# Tuning an antibody Fv against a bacterial DUF4926 domain-containing protein

Target: MKFKLLETVVLTKDLKQYGLKRGDLGAIVEIYGSHNYEVEFVTADGHTQALVELNERDLRPVESRDIVSVRSLQATV

Starting Fv: VH: QVQLVQSGAEVKKPGASVKVSCKASGYTSRARKIHWVRQAPGQGLEWMGYIFIFYGMPKYNEKFRGKATMTSDTSASTAYMELSSLRSDDTAVYYCARQAPGEGGWAYWGQGTTVTVSS VL: DIVMTQSPSTLSASVGDRVTITCKASQDILDDLAWYQQKPGKAPKLLISDASSLQSGVPSRFSGSGSGTEFTLTISSLQPDDFATYFCQQNLDQPKTFGQGTKLEIK

The two are predicted to dock like this:
């Protein structure tokens, strides 16, 4: 099991259907077996942007040399 | 003791629609993710997608986009799936299912709802 | 889509026999494979998660093995209650997909 509940993780690919990009931070909210996770991505006001089932290959841990920055969602059509 | 209880069997004519329900009880997870699965007579199982009851966020298998519409009622702890423009090949048993916490497989299944489409 | 192919489609066996059912994935699914048992008119019952993890309440005569693209379900000594249809399922990627099924019949 690579990640634990409530761990902050980094998305390794774009999820265009949810307006998410590689590098976005999410939280592990459920674990499914050894390799799959439910990940919640939240805007700064606490709104759930996405709740998505992802496998460990779509995620990486936050690393000690990461610079954490802010990305604003683009206006939707 | 998670339980998934589905609505009863339906007989419909081609062109009609049907709405199947799946009431989830015994849940401890706020996500309340419910998968929908189809099994045509004498055939295997097909995943149709899932919905989060609490958030109302569906994810569809693209094969069923436009055919199936998944919705939920958080207060009733119930997931719904509506099938539109029914055809005879929509005749199947429709199951709802859920993964147990920590499990990759789906440990909890509803009893199934038989939908028969005949002229 | 990841295609799951089971073999054989039908298996005839006697009580007490050791039987093996094979599931092949069209691409690497790690160990994200589940096995289900289904009897006529009933919902599938989960037997094994994560290729080899036996579900609580499932008899120890059931076992699963494999990783990557090839997986097996083994019943070490067949019992009358084991005559059913068996399905594998990959849970790595969406759409989630099932094998076509293996019907285990009494000989």

The site centres on the target's β-strands, which present Tyr32, Leu51 and the acidic Glu30, Glu38 and Glu53. Initially, VH covers Tyr32 and Leu51, VL meets target His35, Asn36 and Asn55, and each chain offers a lysine to Glu53.

Numbering is sequential along each chain. All structures and binding changes here are computed, and none has been checked by measurement. Each variant is built on and compared with the incumbent, the best design so far.

## 1. VH Ala31Thr and VH Gly102Asn

Ala31 grazes target Leu51, while Gly102 forms backbone hydrogen bonds with target Ile31 and Gly33. Predicted binding is improved, making this the incumbent.

Thr31 rests against target Val29 and Leu51 and hydrogen-bonds to Glu30, which VH Ser29 and Arg32 now also engage. Asn102 keeps the backbone bonds. Threonine's methyl and hydroxyl plausibly suit this mixed patch, although neither mutation is tested alone.

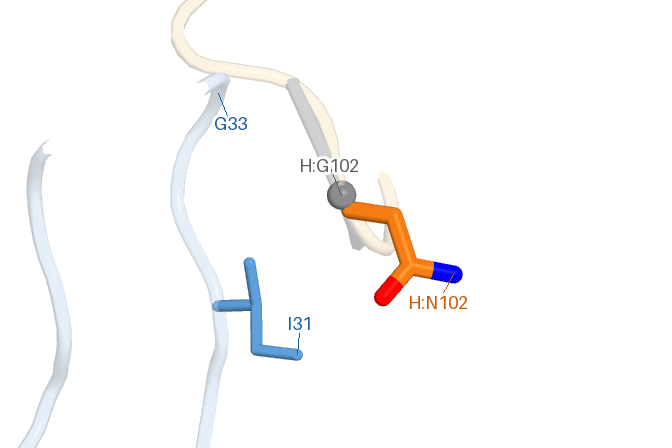
VH Gly102Asn beside target Ile31 and Gly33, with the old side chain gray, the new orange and target residues blue. Throughout, dashed lines are the polar contacts of just the one model drawn; the description keeps to bonds found in a majority of the models.

## 2. VH Gln99Leu and VL Asp31Leu

Gln99 lies against target Tyr32, and Asp31 hydrogen-bonds to target His35. The variant is predicted to bind worse.

Leu99 still meets Tyr32, but Leu31 only brushes His35, and VL Leu30 loses its contact there. A loosened hold on this histidine may be responsible.

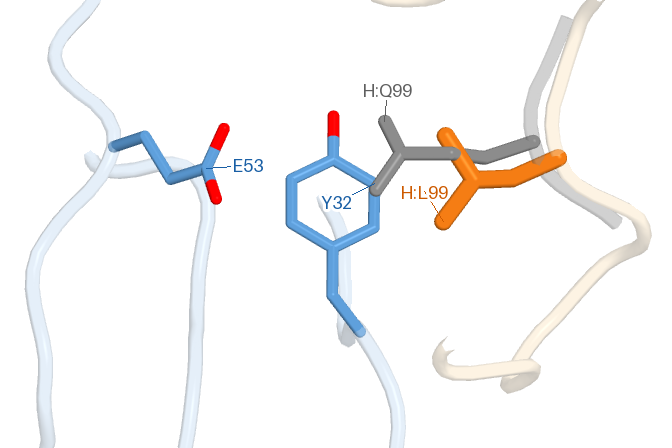
VH Gln99Leu with target Tyr32 and Glu53.

## 3. VH Lys33Tyr and VH Met57Asn

Lys33 touches target Tyr32 and forms salt bridges with Glu38 and Glu53; Met57 skims target Thr48, Gln49 and Leu51. The predicted effect is strongly negative.

Tyr33 contacts Tyr32 and Glu53 without salt bridges, and Asn57 just reaches target Tyr18. VH Ser29 and Thr31 lose their hydrogen bonds to target Glu30, so the bulky ring may disturb CDR-H1.

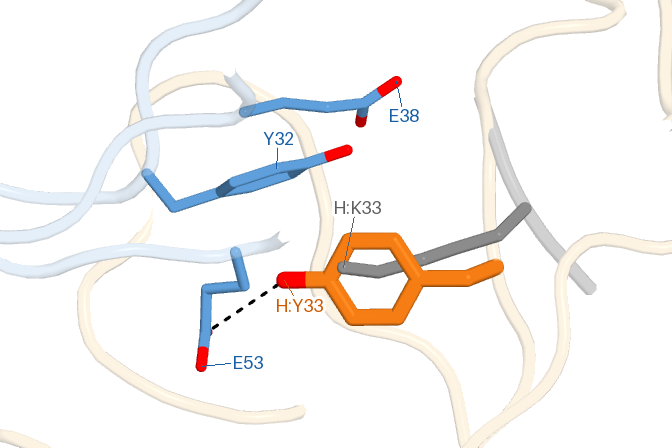
VH Lys33Tyr with target Tyr32, Glu38 and Glu53.

## 4. VH Thr31Lys and VH Gln99Leu

Thr31 engages target Val29, Glu30 and Leu51, and Gln99 meets target Tyr32. Predicted binding is reduced.

Lys31 retains only Val29, while Leu99 stays against Tyr32. Lysine may fit poorly despite the nearby acid, though Leu99 could also contribute.

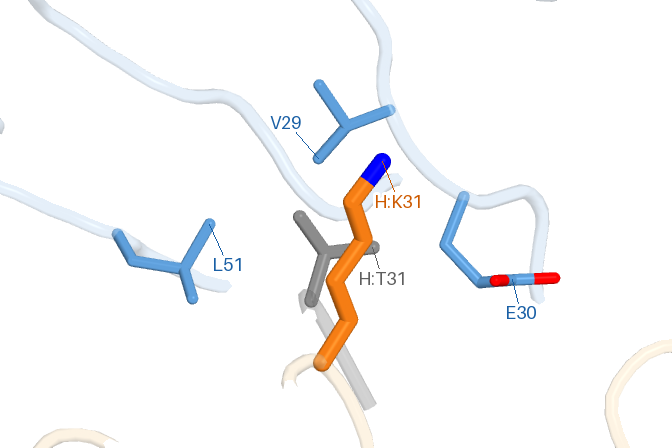
VH Thr31Lys with target Val29, Glu30 and Leu51.

## 5. VH Arg32Tyr and VL Asp32Ser

Arg32 forms a salt bridge with target Glu30; Asp32 lightly contacts target Ser34, His35 and Asn36. This variant is predicted to bind better and becomes the incumbent.

The new tyrosine has no lasting target contact, and the serine remains peripheral. The benefit may be indirect: VH Arg30 now pairs with target Glu40, and VH Tyr50 hydrogen-bonds to the backbone of target Glu53. Removing an aspartate near an acidic surface could also help.

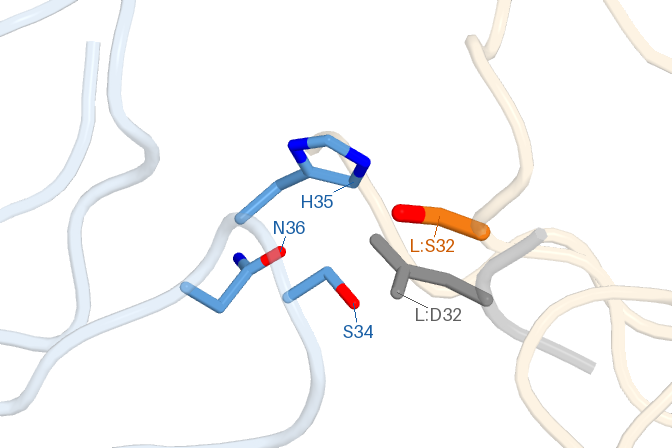
VL Asp32Ser with target Ser34, His35 and Asn36.

## 6. VH Tyr32Arg and VH Lys33Pro

VH Tyr32 lacks a steady partner, whereas Lys33 touches target Tyr32 and bridges Glu38 and Glu53. The predicted effect is positive, and both mutations carry forward.

Restored Arg32 pairs with target Glu30 and leans on target Tyr32. Pro33 makes only faint contact, but VH Ser29 regains Glu30 and VL Asp93 pairs with target Arg57. The lysine's salt bridges are therefore dispensable here, perhaps because arginine compensates or proline stiffens the loop.

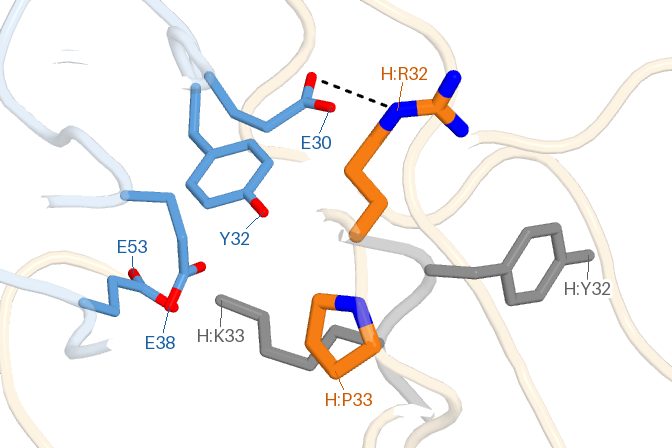
VH Lys33Pro and Tyr32Arg with target Glu30, Tyr32, Glu38 and Glu53.

## 7. VH Arg32Ser and VL Leu92Thr

Arg32 engages target Glu30 and Tyr32. Leu92 rests on target Asn55, its backbone hydrogen-bonding to Asn36 and Asn55. The pair reduces predicted binding.

VH Ser32 scarcely reaches Glu30, and Thr92 keeps only the Asn36 bond. Either shortened side chain could account for the loss.

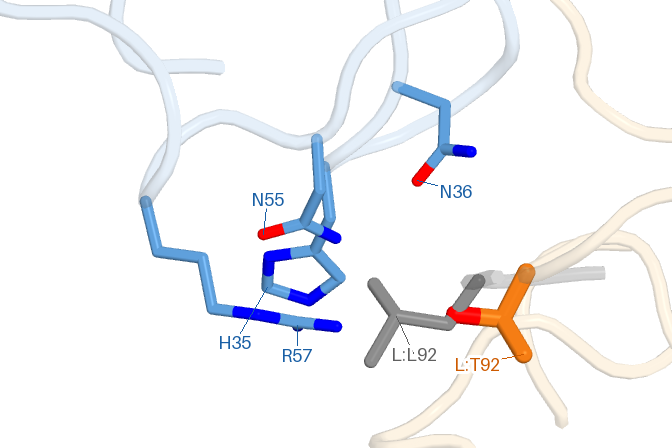
VL Leu92Thr with target His35, Asn36, Asn55 and Arg57.

## 8. VH Gln99Met and VL Lys96His

Gln99 contacts target Tyr32, while Lys96 forms a salt bridge with target Glu53. Predicted binding is greatly reduced.

Met99 preserves the tyrosine contact, but His96 offers only a hydrogen bond. Histidine is mostly neutral, so lost charge pairing is a likely contributor.

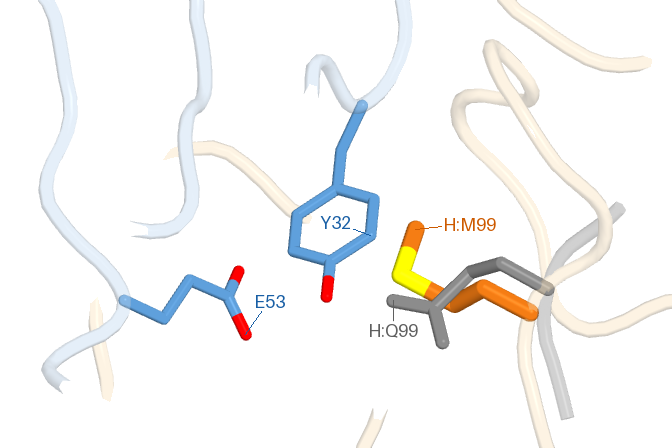
VH Gln99Met with target Tyr32 and Glu53.

## 9. VH Phe52Ile and VH Met57Tyr

Phe52 covers target Glu38 and Leu51, and Met57 meets target Thr48. The result is predicted to bind much worse.

Ile52 keeps only Leu51, and Tyr57 finds no stable partner. CDR-H2 probably fits the surface less closely.

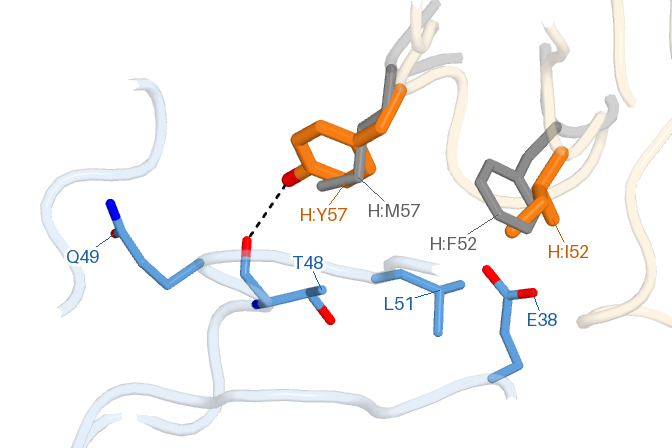
VH Met57Tyr and Phe52Ile with target Glu38, Thr48, Gln49 and Leu51.

## 10. VH Glu103Gln and VL Lys96Gln

Glu103 skirts target Ile31, Tyr32 and Gly33; Lys96 pairs with target Glu53. Here the predicted effect is negative.

Gln103 remains marginal, while Gln96 hardly contacts Glu53. This again suggests that the positive charge at VL 96 matters.

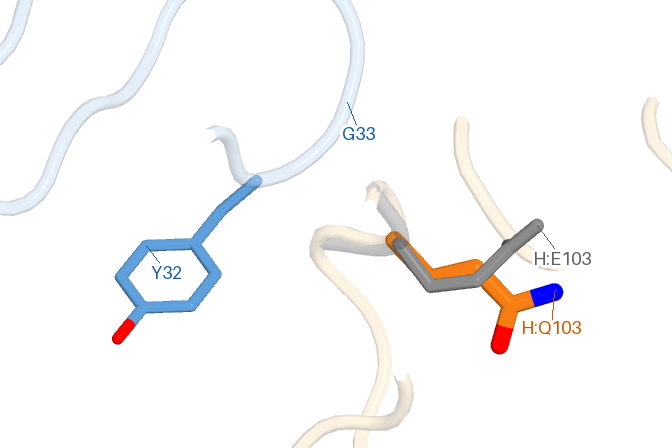
VH Glu103Gln with target Tyr32 and Gly33.

## 11. VH Gln99Leu and VL Asp31Arg

Gln99 sits against target Tyr32, and Asp31 hydrogen-bonds to target His35. Predicted binding is sharply reduced.

The complex cannot be modelled reliably, so contacts offer no explanation. A long, positive arginine may be a poor substitute for aspartate beside His35.

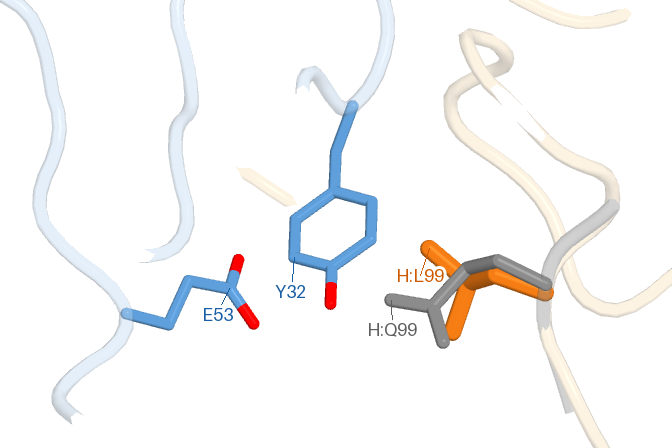
VH Gln99Leu, overlaid on the incumbent's pose, with target Tyr32 and Glu53.

## 12. VL Ser32Tyr and VL Asp93Leu

Ser32 brushes target His35 and Asn36; Asp93 hydrogen-bonds to target Asn55 and pairs with Arg57. Together, their predicted effect is strongly negative.

The variant's placement on the target is uncertain. Leucine cannot reproduce aspartate's polar interactions and tyrosine might crowd the site, but both explanations are conjecture.

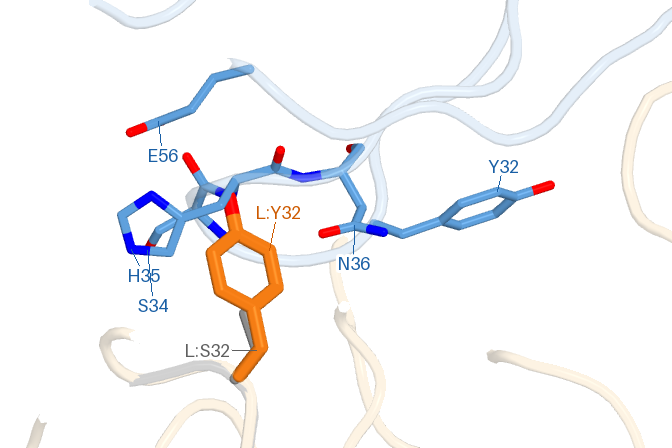
VL Ser32Tyr, overlaid on the incumbent's pose, with target Tyr32, Ser34, His35, Asn36 and Glu56.

## 13. VH Gly104Leu and VL Gln94Arg

Gly104 grazes target Tyr32 and Gly33, and Gln94 just reaches target Glu53. This combination is predicted to bind far worse.

Leu104 now contacts target Tyr32 and Asn36, and Arg94 hydrogen-bonds to the Glu53 backbone. These gains do not explain the result; replacing glycine may strain CDR-H3.

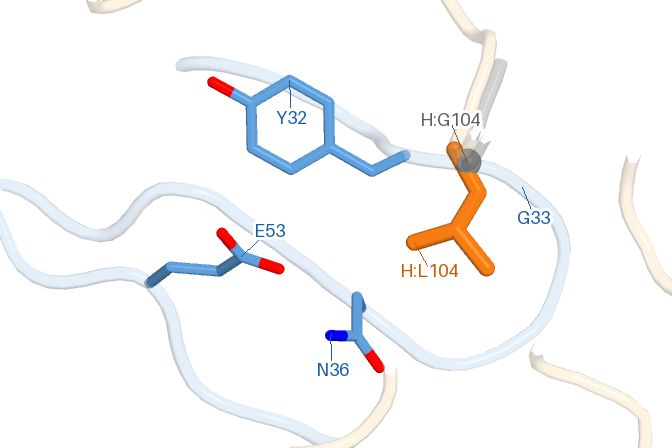
VH Gly104Leu with target Tyr32, Gly33, Asn36 and Glu53.

## 14. VH Phe52Val and VL Leu92Tyr

Phe52 spans target Glu38 and Leu51, while Leu92 engages target Asn36 and Asn55. A large reduction in predicted binding follows.

Tyr92 preserves leucine's contacts, although VL Asp93 loses its bond to Asn55. Val52, like isoleucine earlier, loses Glu38, suggesting that the aromatic ring's reach matters.

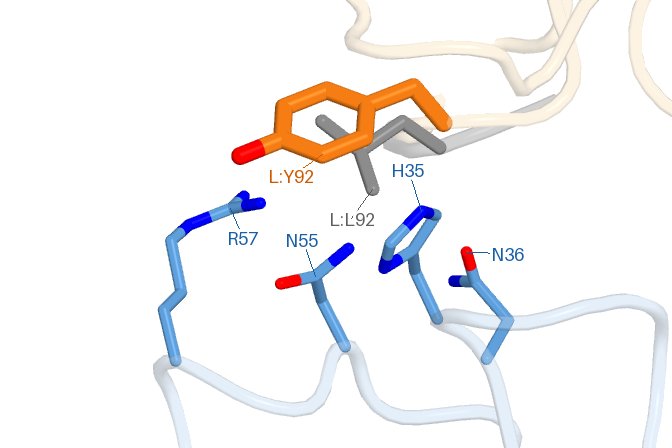
VL Leu92Tyr with target His35, Asn36, Asn55 and Arg57.

## 15. VH Arg32Thr and VL Asp50Lys

Arg32 pairs with target Glu30 and touches Tyr32; Asp50 skims target Gly33 and Ser34. The variant is predicted to bind worse.

Thr32 trades the salt bridge for a hydrogen bond. Lys50 meets Gly33, but VH Asn102 loses its backbone bond there. Either change may be costly.

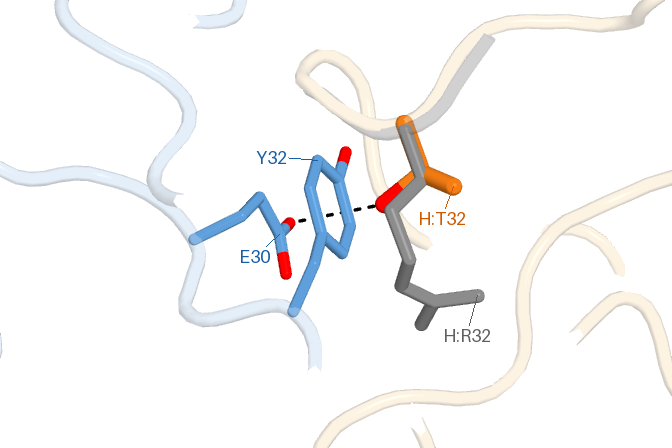
VH Arg32Thr with target Glu30 and Tyr32.

## What the predictions favor

Variant 6 is best overall and is predicted to bind far better than the start. It carries VH Ala31Thr, Lys33Pro and Gly102Asn, plus VL Asp32Ser.

Final Fv: VH: QVQLVQSGAEVKKPGASVKVSCKASGYTSRTRPIHWVRQAPGQGLEWMGYIFIFYGMPKYNEKFRGKATMTSDTSASTAYMELSSLRSDDTAVYYCARQAPNEGGWAYWGQGTTVTVSS VL: DIVMTQSPSTLSASVGDRVTITCKASQDILDSLAWYQQKPGKAPKLLISDASSLQSGVPSRFSGSGSGTEFTLTISSLQPDDFATYFCQQNLDQPKTFGQGTKLEIK

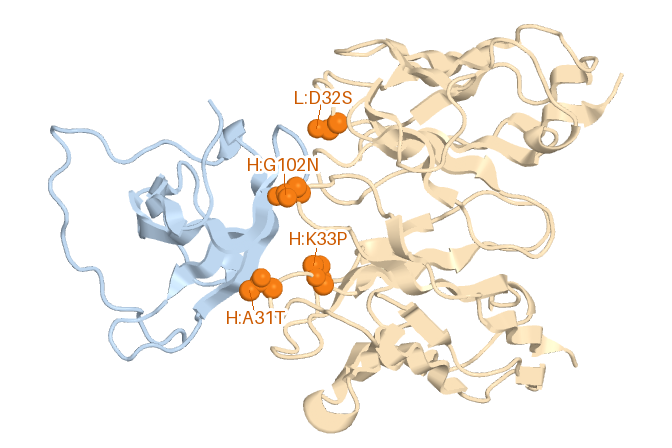
The final complex, with the target pale blue, the binder pale orange and side chains that differ from the start as orange spheres.

Because mutations come in pairs, individual preferences remain inferences. In VH, the predictions favor a small, partly polar threonine at 31 for target Val29, Glu30 and Leu51, and an aromatic ring at 52 over Glu38 and Leu51. Arginine at 32 suits target Glu30 alongside VH Pro33, although variant 5 improves without it. Flexible Met57 meets target Thr48, Gln99 meets target Tyr32, and position 102 bonds through its backbone.

In VL, they favor complementary polar groups: Asp31 for target His35, Asp93 for Asn55 and Arg57, and Lys96 for Glu53. VL Leu92 adds packing and backbone bonds.

The predictions discourage neutralizing VL 96, replacing those aspartates, shrinking VH 52 or making VH 99 hydrophobic. Bulky residues at VH 33, VH 104 and VL 32 also accompany large predicted losses.